# Side-chain requirements for a nanobody against cytochrome b-c1 complex subunit 6

A lone arginine stood among the acidic and hydrophobic side chains of the largely helical site examined here, on cytochrome b-c1 complex subunit 6 from Onchocercidae. A nanobody against this target was mutated in rounds, each starting from the best design so far. All structures and outcomes were computed rather than measured, and real binding may differ.

Target sequence: MMGDNDEVETQPLTVDEEEVMDSLIKFREECIAHTGKWKKLLDECTERVNSKAKTKESCHYEMVDYIQALDHCAMPKAFAALK

Starting nanobody: EVQLVESGGGLVQPGGSLRLSCAASGRTLSGYVVAWFRQAPGQEREFVAGIVWEFDYTLYADSVRGRFTNSRDNSKNTLYLQMNSLRAEDTAVYYCAAYLLLRARDPDDRSNYSYWGQGTLVTVSS

Co-folded model of the target and the binder:
């Protein structure tokens, strides 16, 4: 049978994914102190972009760099805590 | 699992103001990206404003920057959208949406969002 409408909705988190999420959030909070350099760059970009009425500049790369730095610290701790 | 409920929509005159609320339940919004999208008749849902909850990083679509303000109340697990200087083109159904930030993704891309509210209608008309 052809022509099925395969609209796929993004699924909620499973129980295991929720546990990983809770652990990651906890250790992200702990790791914020180690990411001040990247946070400052993101904050400066955000303030610059949001102060303009119109701009093509985005802070995407600053956000990516910050998340990567934060999770570089937080991910190993979060998974170690889950055993 | 996150459930999102929007409120605060209504009829307002051009130049007026309105404040939308998005109350989340089931889980705290820590770790999530939360955003407002809107859909006018015959249009695709378009990004309006978003926040990376944990970092308080807020971004806006060009069409609303300077007029709309995101804010969060972490104790109430609620996102607000203060809409000022409203125009007829702001008429739309406004949706609150969220996704878990496990890897960097663009907050203005609606395909990244896992949870959606039912929407609240904003009509800007004389």

Residues were numbered sequentially along each chain, not by an antibody scheme; CDR1 to CDR3 denote the nanobody's binding loops.

(1) The first round introduced p.Arg27Asn/p.Tyr57His. In CDR1, Arg27 had formed salt bridges with target Glu18 and Asp22, while Tyr57 in CDR2 lay against target Leu42, Thr46, Cys59 and Met63. Predicted affinity was lower, and no reliable binding arrangement emerged. Removing a positive charge beside acidic residues was a plausible cause, although the mutations were not tested separately.

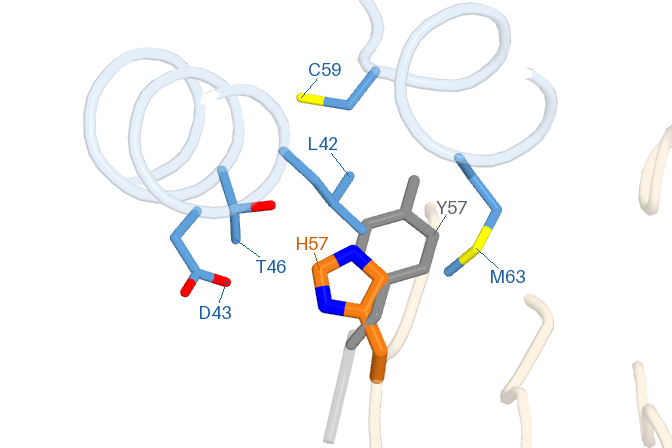
The p.Tyr57His mutation, with the old side chain in gray, the new one in orange and target Leu42, Asp43, Thr46, Cys59 and Met63 in blue. Only one of the repeated predictions is pictured each time, with dashes for its possible hydrogen bonds; the discussion ignores those that don't recur across predictions.

(2) The mutation p.Tyr32His replaced a CDR1 tyrosine that only grazed target Leu13. The calculation showed essentially no preference, and tyrosine was retained. Histidine made no persistent contact, and binder Glu54 ceased to rest on target Arg28, apparently at little cost.

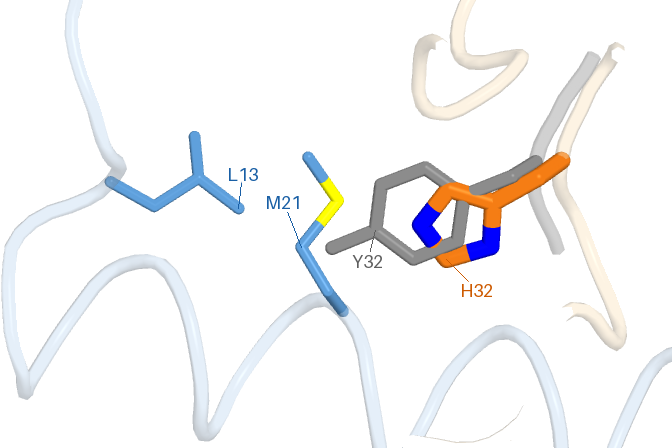
The p.Tyr32His mutation with target Leu13 and Met21.

(3) In CDR3, p.Leu100Trp altered a leucine lying against target Leu13 and Met21. It was disfavored by the calculation. The nanobody could not be placed with confidence, perhaps because the rigid indole ring was too bulky for this position.

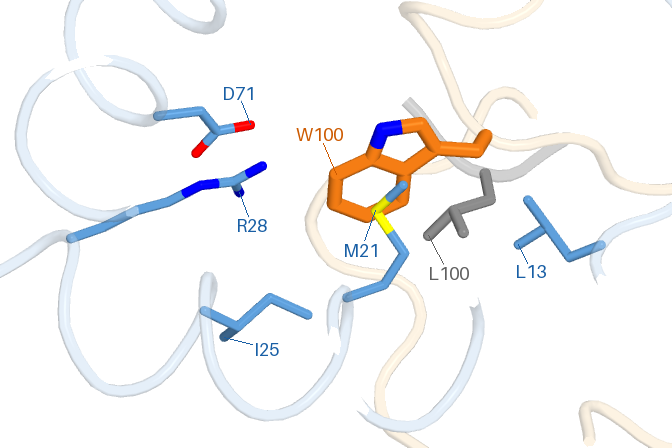
The p.Leu100Trp mutation with target Leu13, Met21, Ile25, Arg28 and Asp71.

(4) Next came p.Arg27Asn/p.Leu101Tyr. Binder Arg27 had paired with target Glu18 and Asp22; Leu101 in CDR3 touched target Ile67 and hydrogen-bonded through its backbone to target Arg28. The result was a predicted loss, without a dependable model of the complex. Sharing p.Arg27Asn with round 1 cast suspicion on the missing charge, but the larger tyrosine could also have contributed.

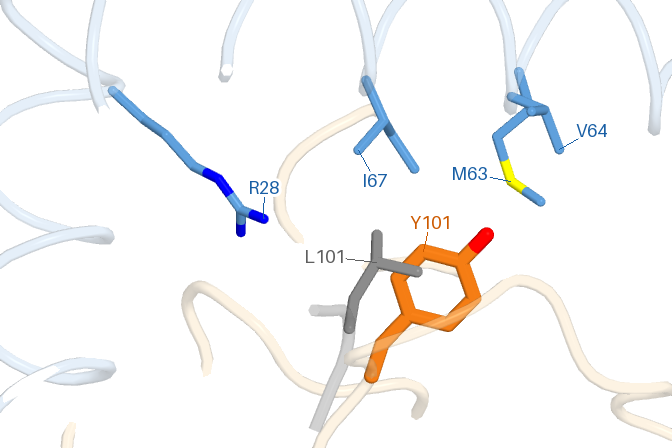
The p.Leu101Tyr mutation with target Arg28, Met63, Val64 and Ile67.

(5) With p.Tyr32Asn, the tyrosine at the fringe of target Leu13 became a small amide. The modelled interface deteriorated, and no orientation was convincing. That marginal contact did not explain the result; since histidine had been tolerated, an aromatic ring here may have helped support the loop.

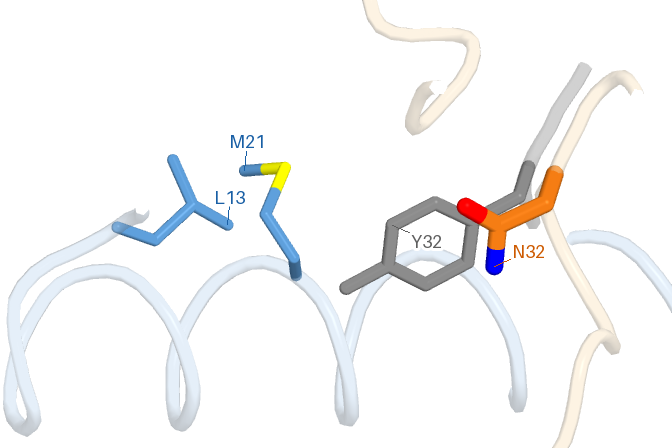
The p.Tyr32Asn mutation with target Leu13 and Met21.

(6) The mutation p.Leu100Met exchanged the CDR3 leucine contacting target Leu13 and Met21. It produced a large predicted gain and was carried forward. Methionine lay against target Glu17, Glu18 and Met21, and binder Leu102 now reached Glu17, while binder Glu54 and Ser114 parted from target Arg28 and Thr10, respectively. A flexible, unbranched chain probably followed the helix surface, including the hydrocarbon stems of its glutamates, better than leucine or tryptophan could.

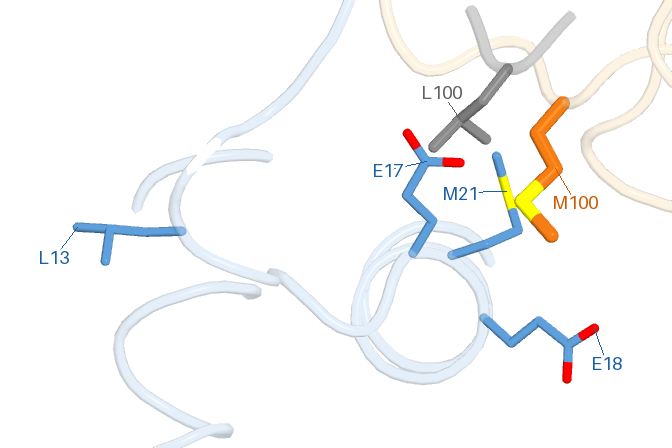
The p.Leu100Met mutation with target Leu13, Glu17, Glu18 and Met21.

(7) Further along CDR3, p.Ala104Arg changed an alanine resting on target Val64. Predicted affinity was far lower. No trustworthy complex was obtained, but a long, charged side chain was probably hard to accommodate where a methyl group had met a hydrophobic surface.

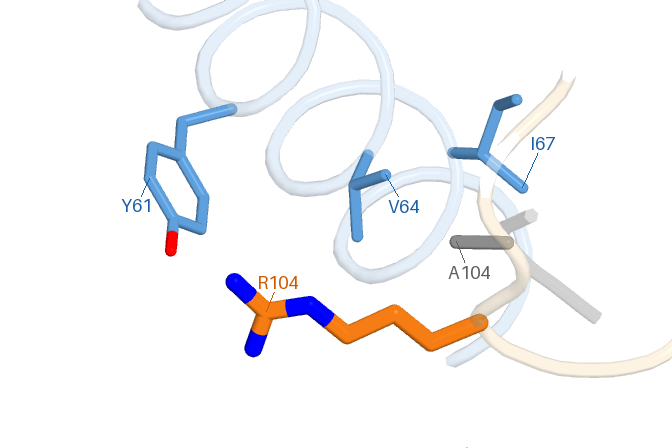
The p.Ala104Arg mutation with target Tyr61, Val64 and Ile67.

(8) The pair p.Met100Leu/p.Leu102Ser altered CDR3 residues that both touched target Glu17 and Met21, with Met100 also reaching Glu18. The calculation strongly disfavored it and left the binding geometry uncertain. Undoing round 6 likely explained some of the loss, and serine may have removed further nonpolar contact.

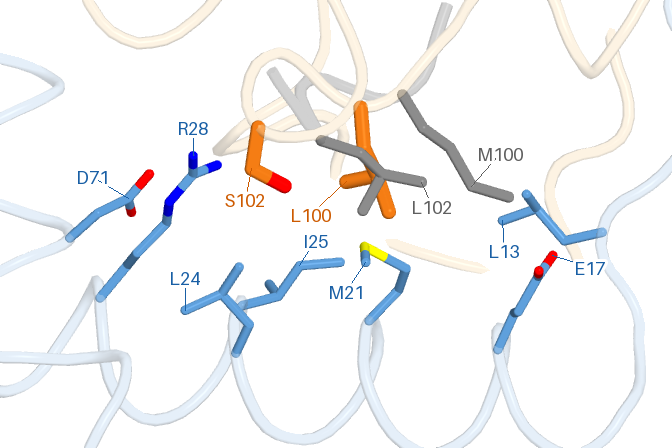
The p.Met100Leu/p.Leu102Ser mutations with target residues including Glu17, Met21 and Leu24.

(9) In p.Arg27Lys, another basic residue replaced the arginine bridging target Glu18 and Asp22. A large predicted loss followed, with no reliable placement of the nanobody. Charge alone thus seemed insufficient: the broad guanidinium group of arginine can engage neighboring carboxylates in ways that lysine cannot readily match.

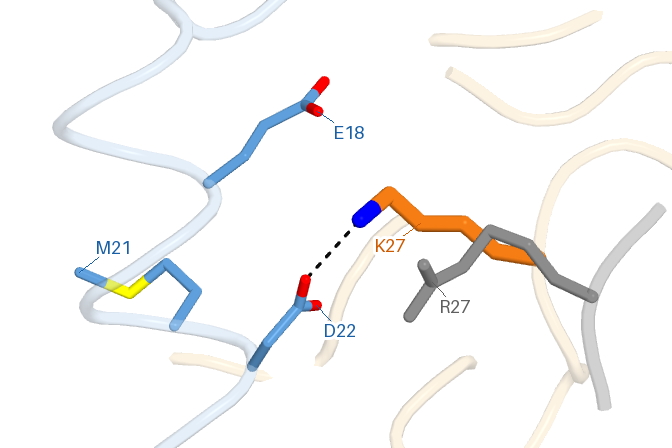
The p.Arg27Lys mutation with target Glu18, Met21 and Asp22.

(10) This round combined p.Tyr57Ile/p.Asp108Gln. Binder Tyr57 had covered target Leu42, Thr46, Cys59 and Met63, whereas Asp108 in CDR3 had no consistent partner. The modelled interface improved, and both mutations were kept. Ile57 met target Leu42 and Tyr66, and Gln108 hydrogen-bonded to target Ser58 and His60. Binder Tyr32, Val52 and Leu59 also gained contacts with target Met21, Met63 and Cys59, respectively. The compact isoleucine, the new hydrogen bonds or both could have been responsible.

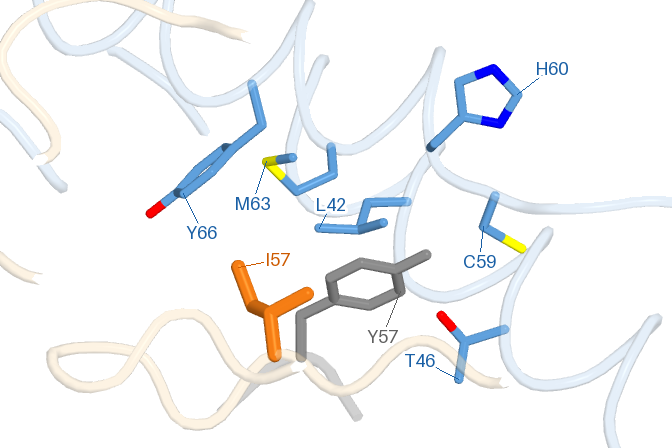
The p.Tyr57Ile mutation with target Leu42, Thr46, Cys59, His60, Met63 and Tyr66.

(11) The mutation p.Arg105Ile replaced a CDR3 arginine that only brushed target Met63 and Val64. Predicted affinity was about the same, and the change was not adopted. Isoleucine remained equally peripheral, suggesting that neither side chain contributed much.

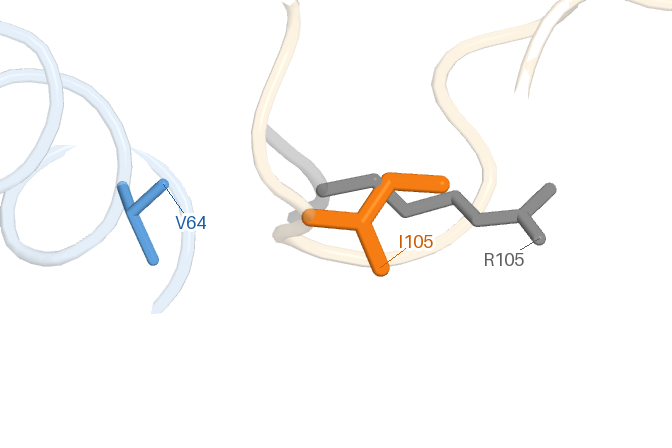
The p.Arg105Ile mutation with target Val64.

(12) Within CDR2, p.Phe55Met/p.Ile57Val changed a phenylalanine contacting target Arg28, Tyr66, Ile67 and Leu70, and an isoleucine contacting target Leu42 and Tyr66. The pair was disfavored by the calculation. Met55 retained only Tyr66 and Leu70, and Val57 exchanged Tyr66 for Met63. New framework contacts appeared, but binder Tyr32 and Ala104 left target Met21 and Val64. One or both replacements probably filled the hydrophobic surface less fully.

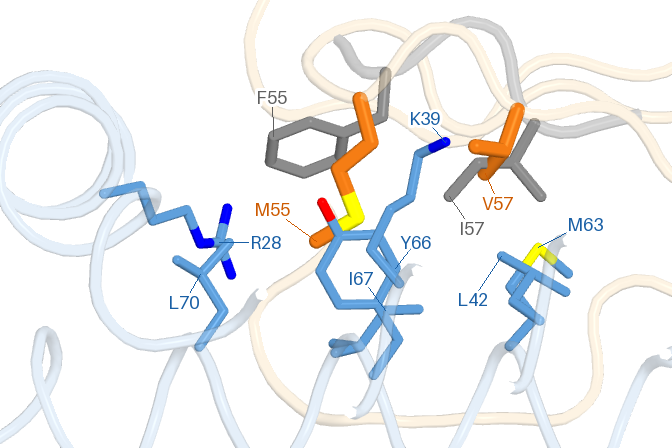
The p.Phe55Met/p.Ile57Val mutations with target residues including Arg28, Leu42, Met63, Tyr66, Ile67 and Leu70.

(13) The mutation p.Glu54Gln neutralized a CDR2 glutamate that by then touched target Ile25 and formed a salt bridge with target Arg28. Predicted affinity was higher, making this the best design so far. Glutamine stayed against Ile25 and hydrogen-bonded to its backbone and to target Glu29. Binder Arg27 gained contact with target Met21, while Phe55 lost target Tyr66. The amide could donate hydrogen bonds and avoid repelling Glu29, which presumably outweighed the lost salt bridge.

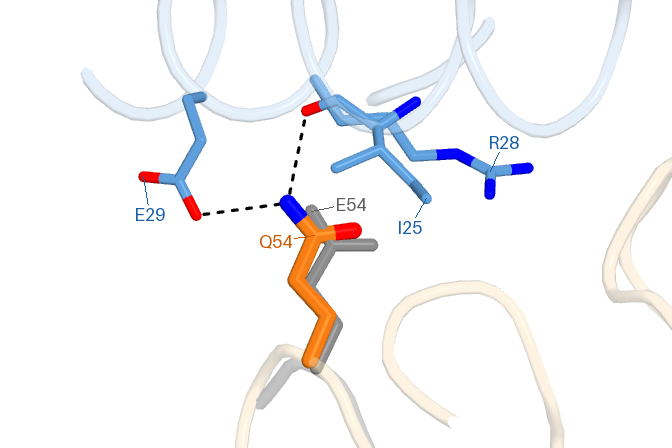
The p.Glu54Gln mutation with target Ile25, Arg28 and Glu29.

(14) In p.Met100Ala/p.Leu101Val, adjacent CDR3 side chains were shortened. Met100 had contacted target Glu17, Glu18 and Met21, and Leu101 target Arg28 and Ile67. The modelled interface deteriorated. Ala100 touched only target Leu13, and Val101 kept the backbone hydrogen bond to Arg28 but no longer reached Ile67. Binder Glu1 lost its hydrogen bond to Glu18, and Arg27 its packing against Glu18 and Met21. Insufficient reach at either mutated position was a likely explanation.

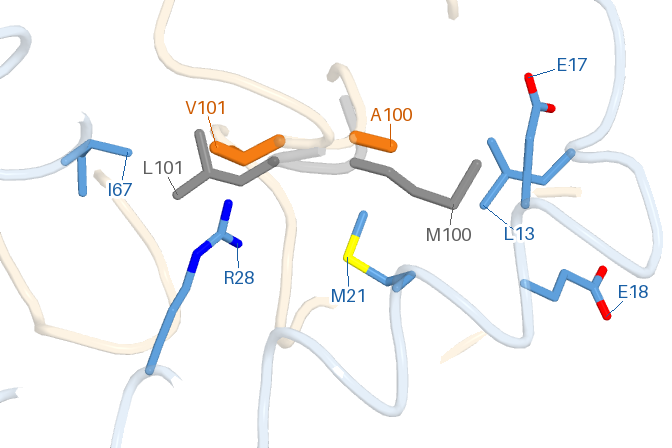
The p.Met100Ala/p.Leu101Val mutations with target Leu13, Glu17, Glu18, Met21, Arg28 and Ile67.

(15) The mutation p.Leu102Gly replaced a CDR3 leucine lying across target Glu17, Val20 and Met21. It brought a predicted loss. Glycine merely skimmed target Arg28, binder Met100 lost target Glu18, and Ala104 separated from target Val64 and Ile67. A new salt bridge between binder Arg103 and Glu17 apparently could not offset the missing side chain or a more flexible loop.

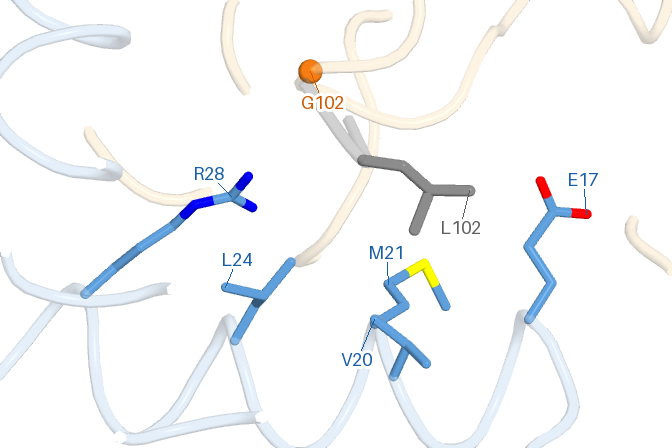
The p.Leu102Gly mutation with target Glu17, Val20, Met21, Leu24 and Arg28.

(16) In CDR1, p.Ser30Thr added a methyl group to a serine in marginal contact with target Ile25. The calculation registered no clear change, so serine stayed. Threonine did settle against Ile25, but the extra contact was probably too small to matter.

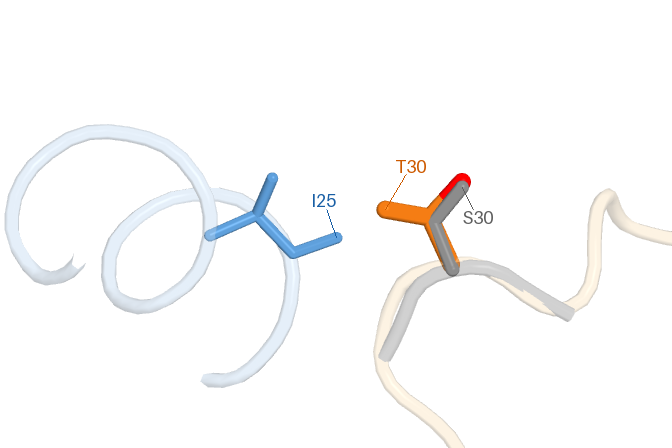
The p.Ser30Thr mutation with target Ile25.

(17) The pair p.Arg27Val/p.Met100Asn replaced the arginine bridging target Glu18 and Asp22 and the methionine contacting target Glu17, Glu18 and Met21. Predicted affinity fell sharply. Val27 had no stable partner, Asn100 touched only target Leu13, and the backbone hydrogen bonds from binder Glu1 to Glu18 and from Leu101 to target Arg28 disappeared. Despite new contacts elsewhere, losing charge pairing and nonpolar packing together probably loosened the modelled hold on this helix, although their shares could not be separated.

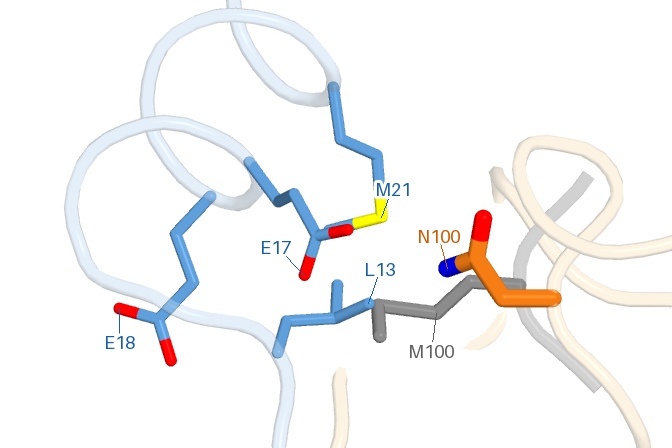
The p.Met100Asn mutation with target Leu13, Glu17, Glu18 and Met21.

The best design overall came from round 13 and carried p.Glu54Gln/p.Tyr57Ile/p.Leu100Met/p.Asp108Gln. The calculation strongly favored it over the starting nanobody, and its interface was predicted with confidence.

Final nanobody: EVQLVESGGGLVQPGGSLRLSCAASGRTLSGYVVAWFRQAPGQEREFVAGIVWQFDITLYADSVRGRFTNSRDNSKNTLYLQMNSLRAEDTAVYYCAAYMLLRARDPQDRSNYSYWGQGTLVTVSS

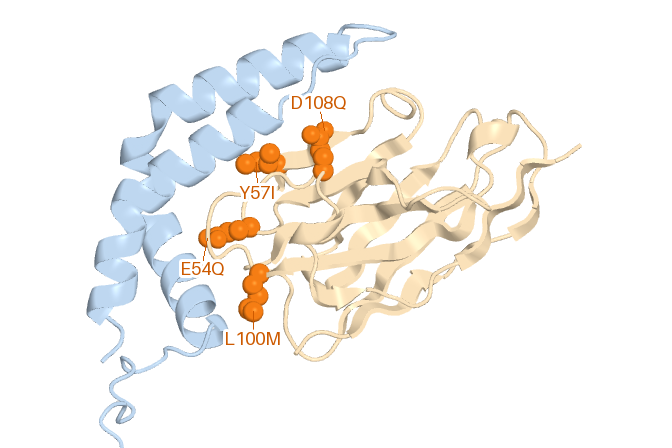
The whole final complex, with the target in pale blue, the nanobody in pale orange and side chains that differ from the start as orange spheres.

Along the target's acidic stretch from Glu17 to Asp22, the predictions favored arginine at binder position 27 for salt bridges, with flexible methionine at 100 and leucine at 102 around target Met21. Beside target Ile25 and Glu29, they preferred a neutral hydrogen-bond donor at 54 to an acid. Across the hydrophobic surface formed by target Leu42, Val64, Tyr66, Ile67 and Leu70, the favored design presented Phe55, Ile57, Leu101 and a small Ala104, with Gln108 bonding to target Ser58 and His60 nearby. Support for positions 55, 57, 101 and 108 came only from paired mutations.

The predictions argued against lysine at binder position 27, asparagine at 32, tryptophan at 100, glycine at 102 and arginine at 104, and showed no benefit from the peripheral changes at 30 and 105. Overall, they favored nonpolar side chains sized to the helical surface, bordered by polar groups matched to their partners in shape as well as charge.